Reshaping a minibinder against a Chitinophagaceae endonuclease

A phenylalanine stood out on a helix near the start of the target, a DNA/RNA non-specific endonuclease from Chitinophagaceae. Both helices of the starting design, a 66-residue minibinder, gathered around its ring. All structures and binding effects described here were predicted by computer rather than measured.

The target sequence: MVYMQKGVFKSASKLAIVLLAALSFQSYGQDIVKIRNQNFTSYFSKSQHLPVLVVYTLTPELFNCSKQKGESGITLGTDPQLPEFSDLKDDYNNTQFDHAQMMAPEENTCDKDAYRESYYFTNVMPMPKNLYKSLWEKLQQKEMAKAKKYKKVKVFSGTVGRNWIIGADNNIIVPEYCWKVIYIPSTDEYLCYTFHNIEPYFDKDKLELHKVDINTIESLAGVHFVNGVISASYVSPTPNN

The starting binder: MSEKERKIDELVDELLKYMSKYQAMQKDARSRGISKPMTPEEHQEAQQLYIKIASLLKKLKKALSQ

Here is the predicted structure of the unmutated complex.
Amino acid sequence: MVYMQKGVFKSASKLAIVLLAALSFQSYGQDIVKIRNQNFTSYFSKSQHLPVLVVYTLTPELFNCSKQKGESGITLGTDPQLPEFSDLKDDYNNTQFDHAQMMAPEENTCDKDAYRESYYFTNVMPMPKNLYKSLWEKLQQKEMAKAKKYKKVKVFSGTVGRNWIIGADNNIIVPEYCWKVIYIPSTDEYLCYTFHNIEPYFDKDKLELHKVDINTIESLAGVHFVNGVISASYVSPTPNN
Amino acid sequence: MSEKERKIDELVDELLKYMSKYQAMQKDARSRGISKPMTPEEHQEAQQLYIKIASLLKKLKKALSQ
């Protein structure tokens, strides 16, 4: 009786409240474009000014060479494949967020052009500085160690949701969560991590407490993995099978 | 009343409940500051709740579209 008294529709105000709140929970952007650079592919949301997914194969040859080619003087840059997004660098000024690379510059140090490409906005998300400088960097070091040990890993770095907006008129989305999957083809093993992209909490000394099962990534990000191949609504599924 | 409309009402009620809970957890975490960080268990609870909300929003969007 009590729950049956609610009638046919709730008031329009309840639905409106849910729809407004839903903007914070949308897990995918619109206007997703696939952008290929030397060492990574970015699935970039033009409407969010944000990579939703960056995919790369990591081998020691990309970063373990006799002469490193990039460490200083490189700044954030425009991906020439999306020239309309050239004015994003100052949008991080006076914010608590840094330009976090989805594929690390340290993974691109054996080729000067690849190193420069790792600083493109198509590879950058807003991330709190202490999360970036602690857990995210430790995870980047872990994938490099796995690539050295197993000779080849496939890495998926992603963003989910909407916590905040920066950049005034550019509306750069600060994601609610970021995640990473390291796939080791030789062992068929997935190493999966999620991070809540907020201040003030960071647990930089406890990377492994952020490890999750692959099913959590799939549910959180709306993606699916089969034999190290990702599918999602914005990664062209195989529609004519 | 149609079954479609009843399903939408139920989804909206569930969403209001879970979204309010998630927002309260986030507000509490921010008020605690860096001196009392969220525990791993608290992070896992918030993340599972986020996943549940996202799932329900997909269902609501589908029900509203057709």
């Amino acid at each position: 009786m009590v729950y049956m008294q609610k009638g046919v529709f709730k008031s329009a105000s309840k639905l409106a409240i849910v729809l407004l709140a839903a903007l914070s929970f949308q897990s995918y952007g619109q206007d997703i474009v696939k952008i290929r650079n030397q060492n990574f592919t970015s699935y970039f949301s033009k409407s969010q000014h944000l990579p939703v997914l960056v995919v790369y194969t990591l081998t020691p040859e990309l970063f373990n060479c006799s002469k490193q080619k990039g460490e200083s003087g490189i700044t954030l840059g425009t991906d020439p494949q999306l020239p309309e997004f050239s004015d994003l660098k100052d949008d991080y000024n006076n914010t608590q967020f840094d330009h976090a690379q989805m594929m690390a510059p340290e993974e691109n140090t054996c080729d000067k052009d690849a190193y420069r490409e790792s600083y493109y906005f198509t590879n950058v998300m807003p991330m709190p500085k202490n999360l970036y400088k602690s857990l995210w960097e430790k995870l980047q070091q872990k994938e490099m160690a796995k690539a050295k040990k197993y000779k080849k890993v496939k890495v998926f770095s992603g963003t989910v949701g909407r916590n905040w907006i920066i950049g005034a008129d550019n509306n750069i989305i600060v994601p609610e969560y970021c995640w990473k999957v390291i796939y080791i083809p030789s062992t068929d093993e997935y190493l999966c991590y999620t991070f809540h992209n907020i201040e003030p909490y960071f647990d930089k000394d406890k990377l492994e407490l952020h490890k999750v099962d692959i099913n959590t990534i799939e549910s959180l990000a709306g993606v699916h993995f089969v034999n190290g191949v990702i599918s999602a609504s914005y990664v062209s599924p195989t529609p004519n099978n | 009343m149609s079954e479609k409309e009843r399903k939408i009402d139920e989804l909206v009620d569930e969403l209001l409940k879970y979204m309010s809970k998630y927002q309260a957890m986030q507000k509490d975490a921010r008020s605690r500051g860096i001196s009392k960080p969220m525990t791993p268990e608290e992070h896992q609870e918030a993340q599972q709740l986020y996943i549940k909300i996202a799932s329900l929003l997909k269902k609501l969007k589908k029900a509203l579209s057709q």

That ring was the target's Phe25, and the binder's Met19, Tyr22, Tyr50, Ile53 and Leu57 lay against it. Other nonpolar binder residues covered the same target helix around Leu15 and Val18, while the binder's Tyr22, Gln26 and Gln47 made hydrogen bonds to a more polar patch formed by the target's Glu176, Tyr177, Thr194 and His196.

The first trial changed proline 37 to glycine, in the binder's connecting loop, and glutamine 48 to methionine, in its second helix. The variant was predicted to bind far less strongly than the start, which remained the working design. Pro37 had rested on the target's Tyr201, and Gln48 had only grazed its Thr216. The variant could not be placed reliably on the target, so its new contacts were unknown. Trading rigid proline for flexible glycine may have loosened the loop, though neither swap was tested alone.

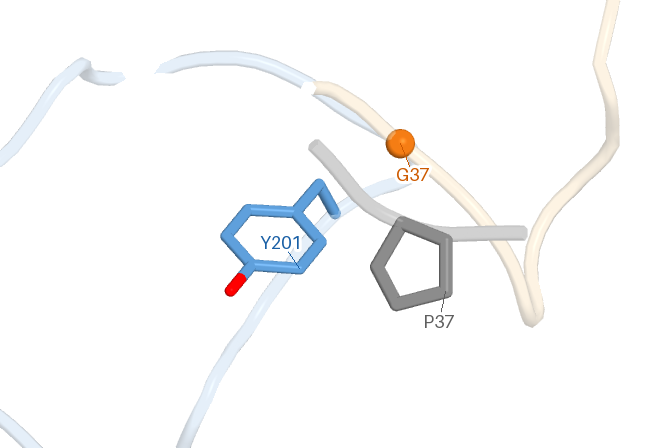
Proline 37 (gray) to glycine (orange), overlaid on the earlier pose, with the target's Tyr201 in blue. Throughout, dashed lines are the polar contacts of just the one model drawn; the text follows the consensus of the predictions, so the two can differ.

Changing the binder's glutamine 26 to methionine and proline 37 to isoleucine strongly disfavored predicted binding, and both swaps were dropped. Gln26, on the first helix, had formed a hydrogen bond with the target's His196, which methionine would be poorly suited to replace. The loop again lost the proline that met the target's Tyr201. No dependable complex emerged, and either change could have been responsible.

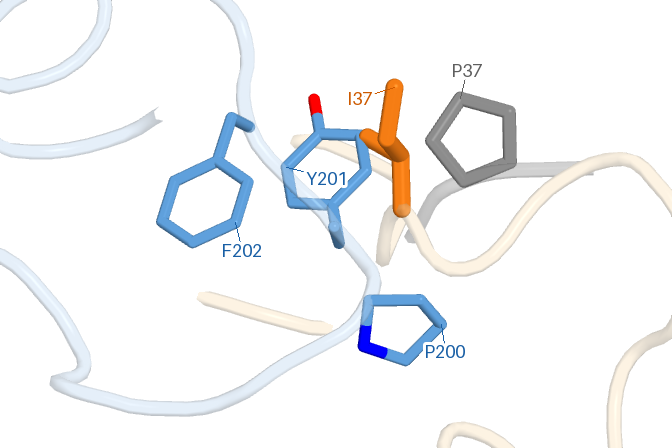
Proline 37 to isoleucine, overlaid on the earlier pose beside the target's Pro200, Tyr201 and Phe202.

Next came arginine 6 to valine with alanine 46 to tryptophan: probably a much worse binder, so the working design stood. Arg6, on the first helix, had no lasting contact with the target, while Ala46, on the second, just brushed the target's Tyr177. A bulky tryptophan might have crowded that spot, but there was no trustworthy binding arrangement in which to check.

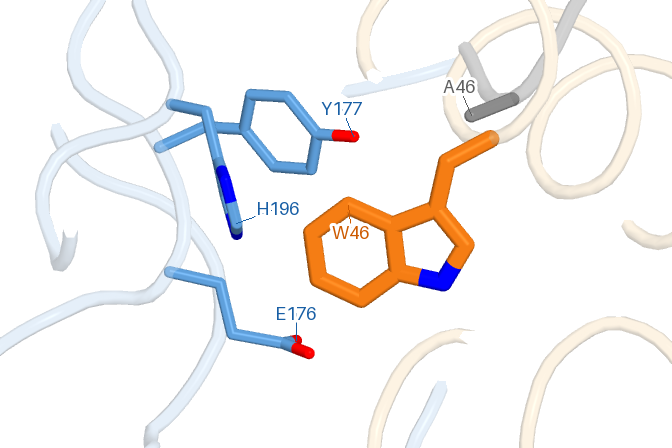
Alanine 46 to tryptophan, with the target's Glu176, Tyr177 and His196.

The fourth trial assessed proline 40 to isoleucine, near the beginning of the binder's second helix. This variant was predicted to bind more strongly and became the working design. Proline had leaned on the target's Leu209, and isoleucine kept that contact while also reaching His210. The larger, branched side chain probably helped by covering more of this small target helix.

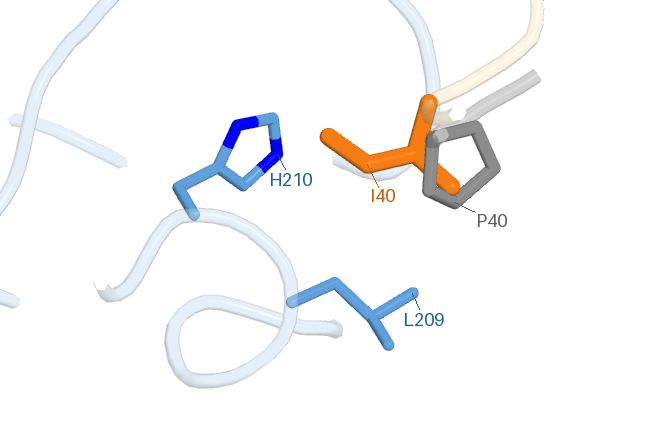
Proline 40 to isoleucine, next to the target's Leu209 and His210.

Histidine 43 to leucine and alanine 54 to glutamine, both in the binder's second helix, together favored predicted binding and were carried forward. Ala54 had made no regular contact, but Gln54 lay against the target's Phe25 and formed hydrogen bonds with Ser27 and the backbones of Phe25 and Leu220. Position 43 gave up some packing: histidine had nestled against the target's His196, Ile198 and Tyr201, whereas leucine only skimmed His196, Tyr201 and His210. The binder's Tyr22 also lost its hydrogen bond to the target's Tyr177. Glutamine's amide can both donate and accept hydrogen bonds, which suits exposed backbone, but the gain could be assigned only to the pair.

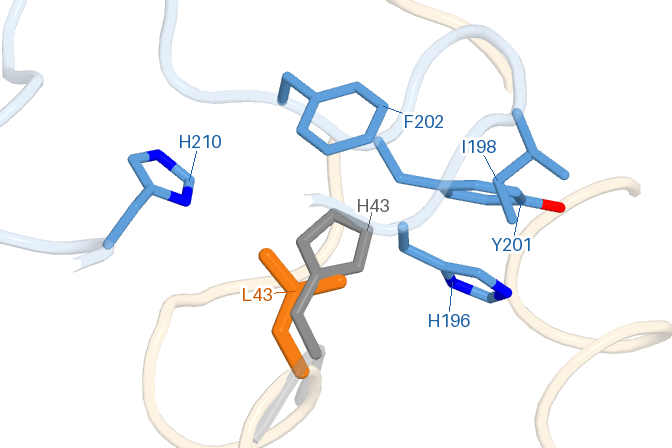
Histidine 43 to leucine, among the target's His196, Ile198, Tyr201, Phe202 and His210.

The sixth trial brought glutamine 26 to lysine and glutamine 47 to leucine: probably a better binder, and the new working design. By then Gln26 was hardly touching the target's His196, and lysine instead made a salt bridge with the negatively charged Glu176. On the second helix, Gln47 had sat against the target's Tyr177 and hydrogen bonded to Thr194. Leu47 gave up that bond but packed among the target's Tyr177, Thr194, Thr216 and Leu220, with a hydrogen bond from its own backbone to Tyr177. The charge pairing, the fuller nonpolar packing or both may have helped.

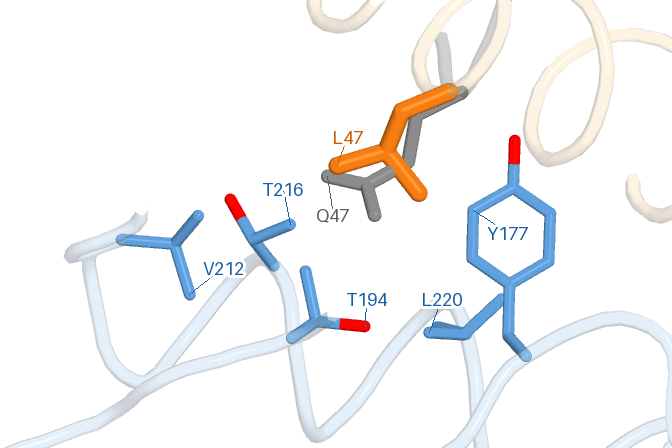
Glutamine 47 to leucine, with the target's Tyr177, Thr194, Val212, Thr216 and Leu220.

A variant carrying tyrosine 22 to alanine and leucine 60 to glycine was assessed next. It was predicted to bind far more weakly than the working design and was set aside. Tyr22 had pressed against the target's Phe25 and Glu176 and made hydrogen bonds with Glu176 and His196, while Leu60 had covered the target's Leu15. The variant found no convincing position on the target. Both swaps removed interface side chains, and glycine may also have destabilized the second helix.

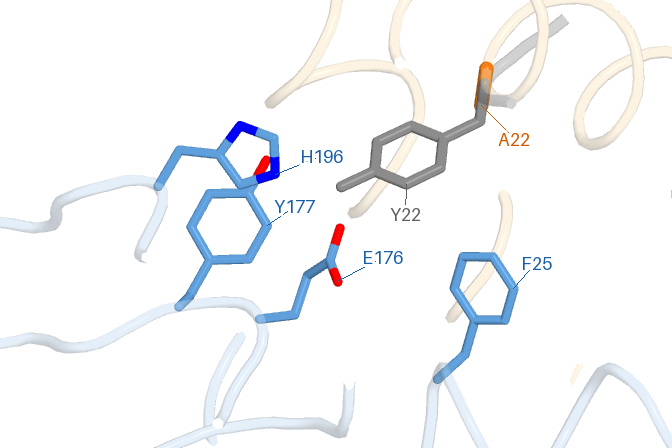
Tyrosine 22 to alanine, overlaid on the earlier pose with the target's Phe25, Glu176, Tyr177 and His196.

Alanine 46 to methionine and glutamine 48 to lysine, within the binder's second helix, had a roughly neutral influence on predicted binding and were not kept. Met46 exchanged alanine's faint touch on the target's Tyr177 for packing against His196, and Lys48 lost glutamine's glancing contact with the target's Thr216. Elsewhere, the binder's Gln54 settled against the target's Leu220, while its Ile34 came away from the target's Pro200. These gains and losses may have offset each other.

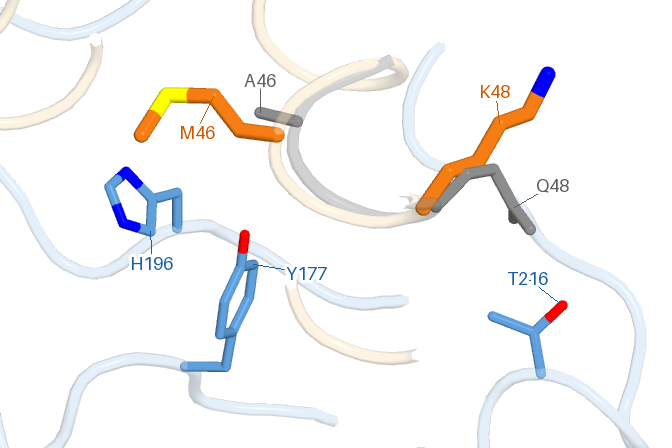
Alanine 46 to methionine and glutamine 48 to lysine, near the target's Tyr177, His196 and Thr216.

Then came leucine 47 to isoleucine: probably a worse binder, so leucine stayed. Isoleucine still met the target's Tyr177, Thr194 and Leu220, but lost the contact with Thr216 and the backbone hydrogen bond to Tyr177. The binder's Tyr22 regained its own bond to Tyr177, apparently without making up the difference. Because these side chains are the same size, the result pointed to shape: isoleucine branches closer to the backbone and seemed to fit this pocket less well.

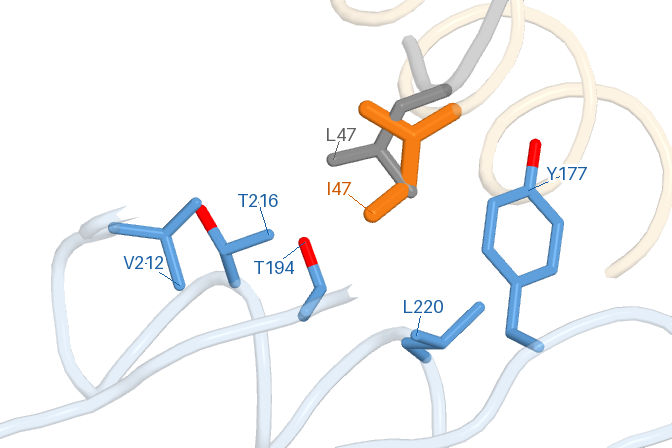
Leucine 47 to isoleucine, with the target's Tyr177, Thr194, Val212, Thr216 and Leu220.

The tenth trial examined tyrosine 50 to phenylalanine, midway along the binder's second helix. The variant was expected to bind about as strongly as the working design, which kept its tyrosine. Either ring lay among the target's Phe25, Val160, Glu176, Tyr177 and Leu220. Removing the hydroxyl cost a hydrogen bond to the backbone of the target's Ser24, so the ring's packing probably mattered more than that bond.

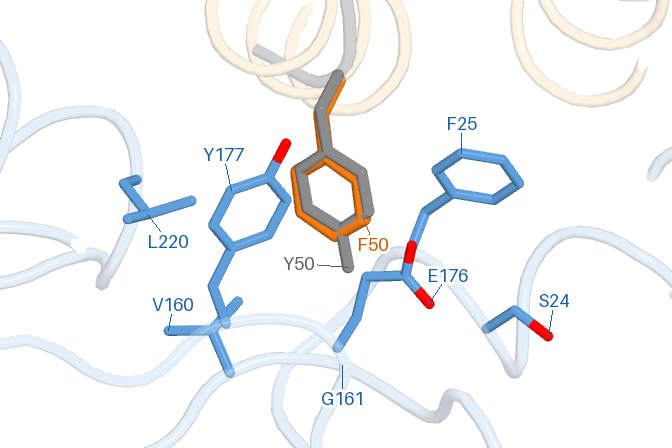
Tyrosine 50 to phenylalanine, among the target's Ser24, Phe25, Val160, Glu176, Tyr177 and Leu220.

Combining isoleucine 34 to glutamate with tyrosine 50 to phenylalanine made little difference to modelled binding, and neither swap was adopted. In the binder's loop, Ile34 had rested on the target's Pro200, whereas Glu34 lay against Tyr201. Phe50 again kept the ring contacts without the hydrogen bond, and the binder's Ile40 lost touch with the target's His210. Position 34 appeared to tolerate very different chemistry.

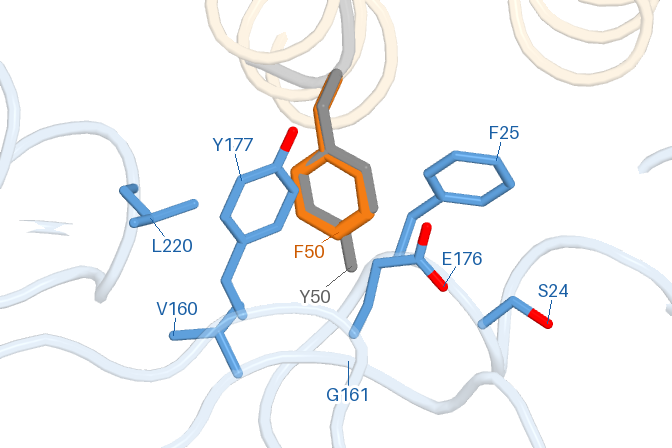
Tyrosine 50 to phenylalanine in the variant with Glu34, beside target residues including Ser24, Phe25 and Tyr177.

The twelfth trial was leucine 43 to alanine: probably a neutral change, and the working design stayed as it was. Leucine had only brushed the target's His196 and His210, and alanine made no persistent contact. Meanwhile, the binder's Tyr22 and Gln54 gained packing against the target's His196 and Leu220, respectively. The leucine side chain seemed to have contributed little directly.

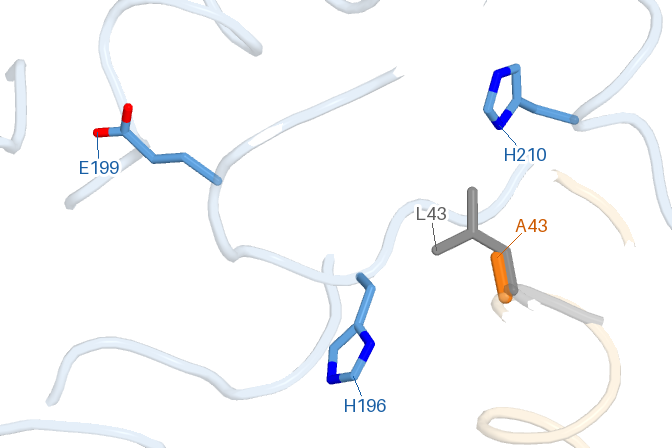
Leucine 43 to alanine, near the target's His196, Glu199 and His210.

With glutamate 45 to lysine, on the second helix, the binder was computed to bind about as strongly as before, and the swap was left out. Neither side chain engaged the target consistently, which probably explained why reversing the charge mattered so little. The binder's Leu47 lost contact with the target's Thr194 at no evident cost.

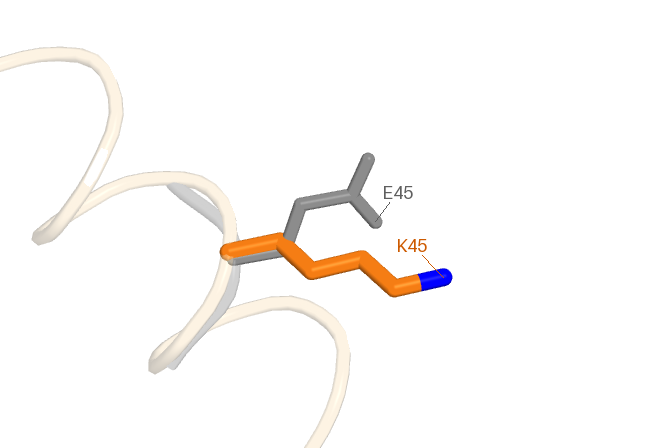
Glutamate 45 to lysine, with no target residue near enough to show.

Tyrosine 22 to tryptophan and alanine 29 to valine, both in the binder's first helix, heavily disfavored predicted binding and were discarded. Ala29 had no stable partner on the target, whereas Tyr22 linked the target's Phe25, Glu176 and His196. No reliable complex could be modelled for the variant. Tryptophan is larger and lacks tyrosine's hydroxyl, so it may have upset that arrangement, although valine's poorer fit to a helix could also have contributed.

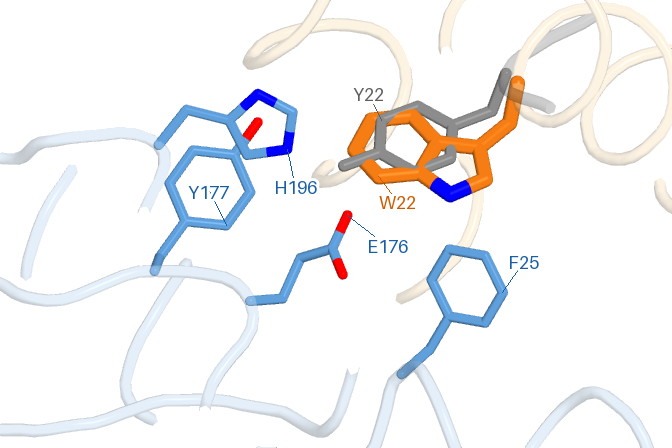
Tyrosine 22 to tryptophan, overlaid on the earlier pose with the target's Phe25, Glu176, Tyr177 and His196.

Another trial paired tyrosine 50 to phenylalanine with alanine 63 to valine: probably neutral for binding, and not carried forward. Phe50 once more preserved the packing while losing the bond to the target's Ser24. Position 63, near the binder's end, made no sustained contact in either form. The binder's Ile40 and Leu47 slipped off the target's His210 and Thr194, respectively, with little apparent consequence.

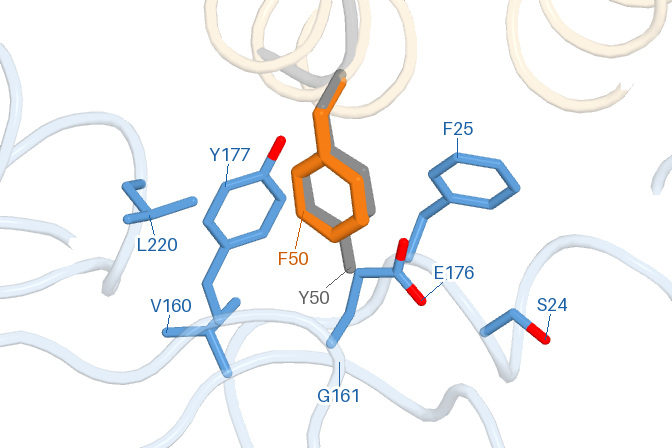
Tyrosine 50 to phenylalanine in the variant with Val63, beside target residues including Ser24, Phe25 and Leu220.

The best design overall was the one from the sixth trial. It carried proline 40 to isoleucine, histidine 43 to leucine, alanine 54 to glutamine, glutamine 26 to lysine and glutamine 47 to leucine. It was predicted to bind far better than the start, and its interface was modelled with confidence.

The final binder: MSEKERKIDELVDELLKYMSKYQAMKKDARSRGISKPMTIEELQEALQLYIKIQSLLKKLKKALSQ

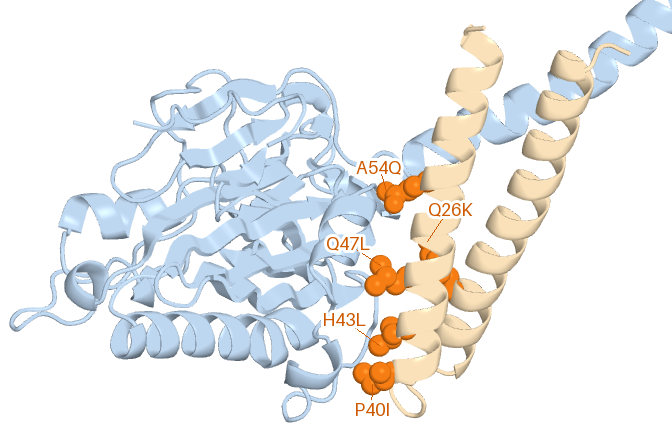
The final complex, with the target in pale blue, the binder in pale orange and the side chains that differ from the start as orange spheres.

The predictions favored a binder that covered the target's helix from Leu15 to Phe25 with nonpolar side chains, here Val12, Leu15, Leu16, Met19, Ile53, Leu57, Leu60 and Leu64. At the edge, the binder's Asp9 and Asp13 paired with the target's Ser11 and Lys14. Single swaps gave the clearest preferences: isoleucine over proline at binder position 40, leucine over isoleucine at 47, and either tyrosine or phenylalanine at 50. The favored design also had Lys26 facing the target's Glu176 and Gln54 reaching the target's backbone, though each arrived with a second swap.

Binder positions 34, 43, 45 and 63 tolerated the later changes tried there. The swaps to avoid were those that replaced the binder's Tyr22 or Pro37, or put tryptophan at 46 or glycine at 60, with the caveat that each was seen only as part of a pair. Above all, the predictions favored close nonpolar packing around the target's Phe25, Tyr177 and Leu220, with polar partners for Glu176 and His196 alongside.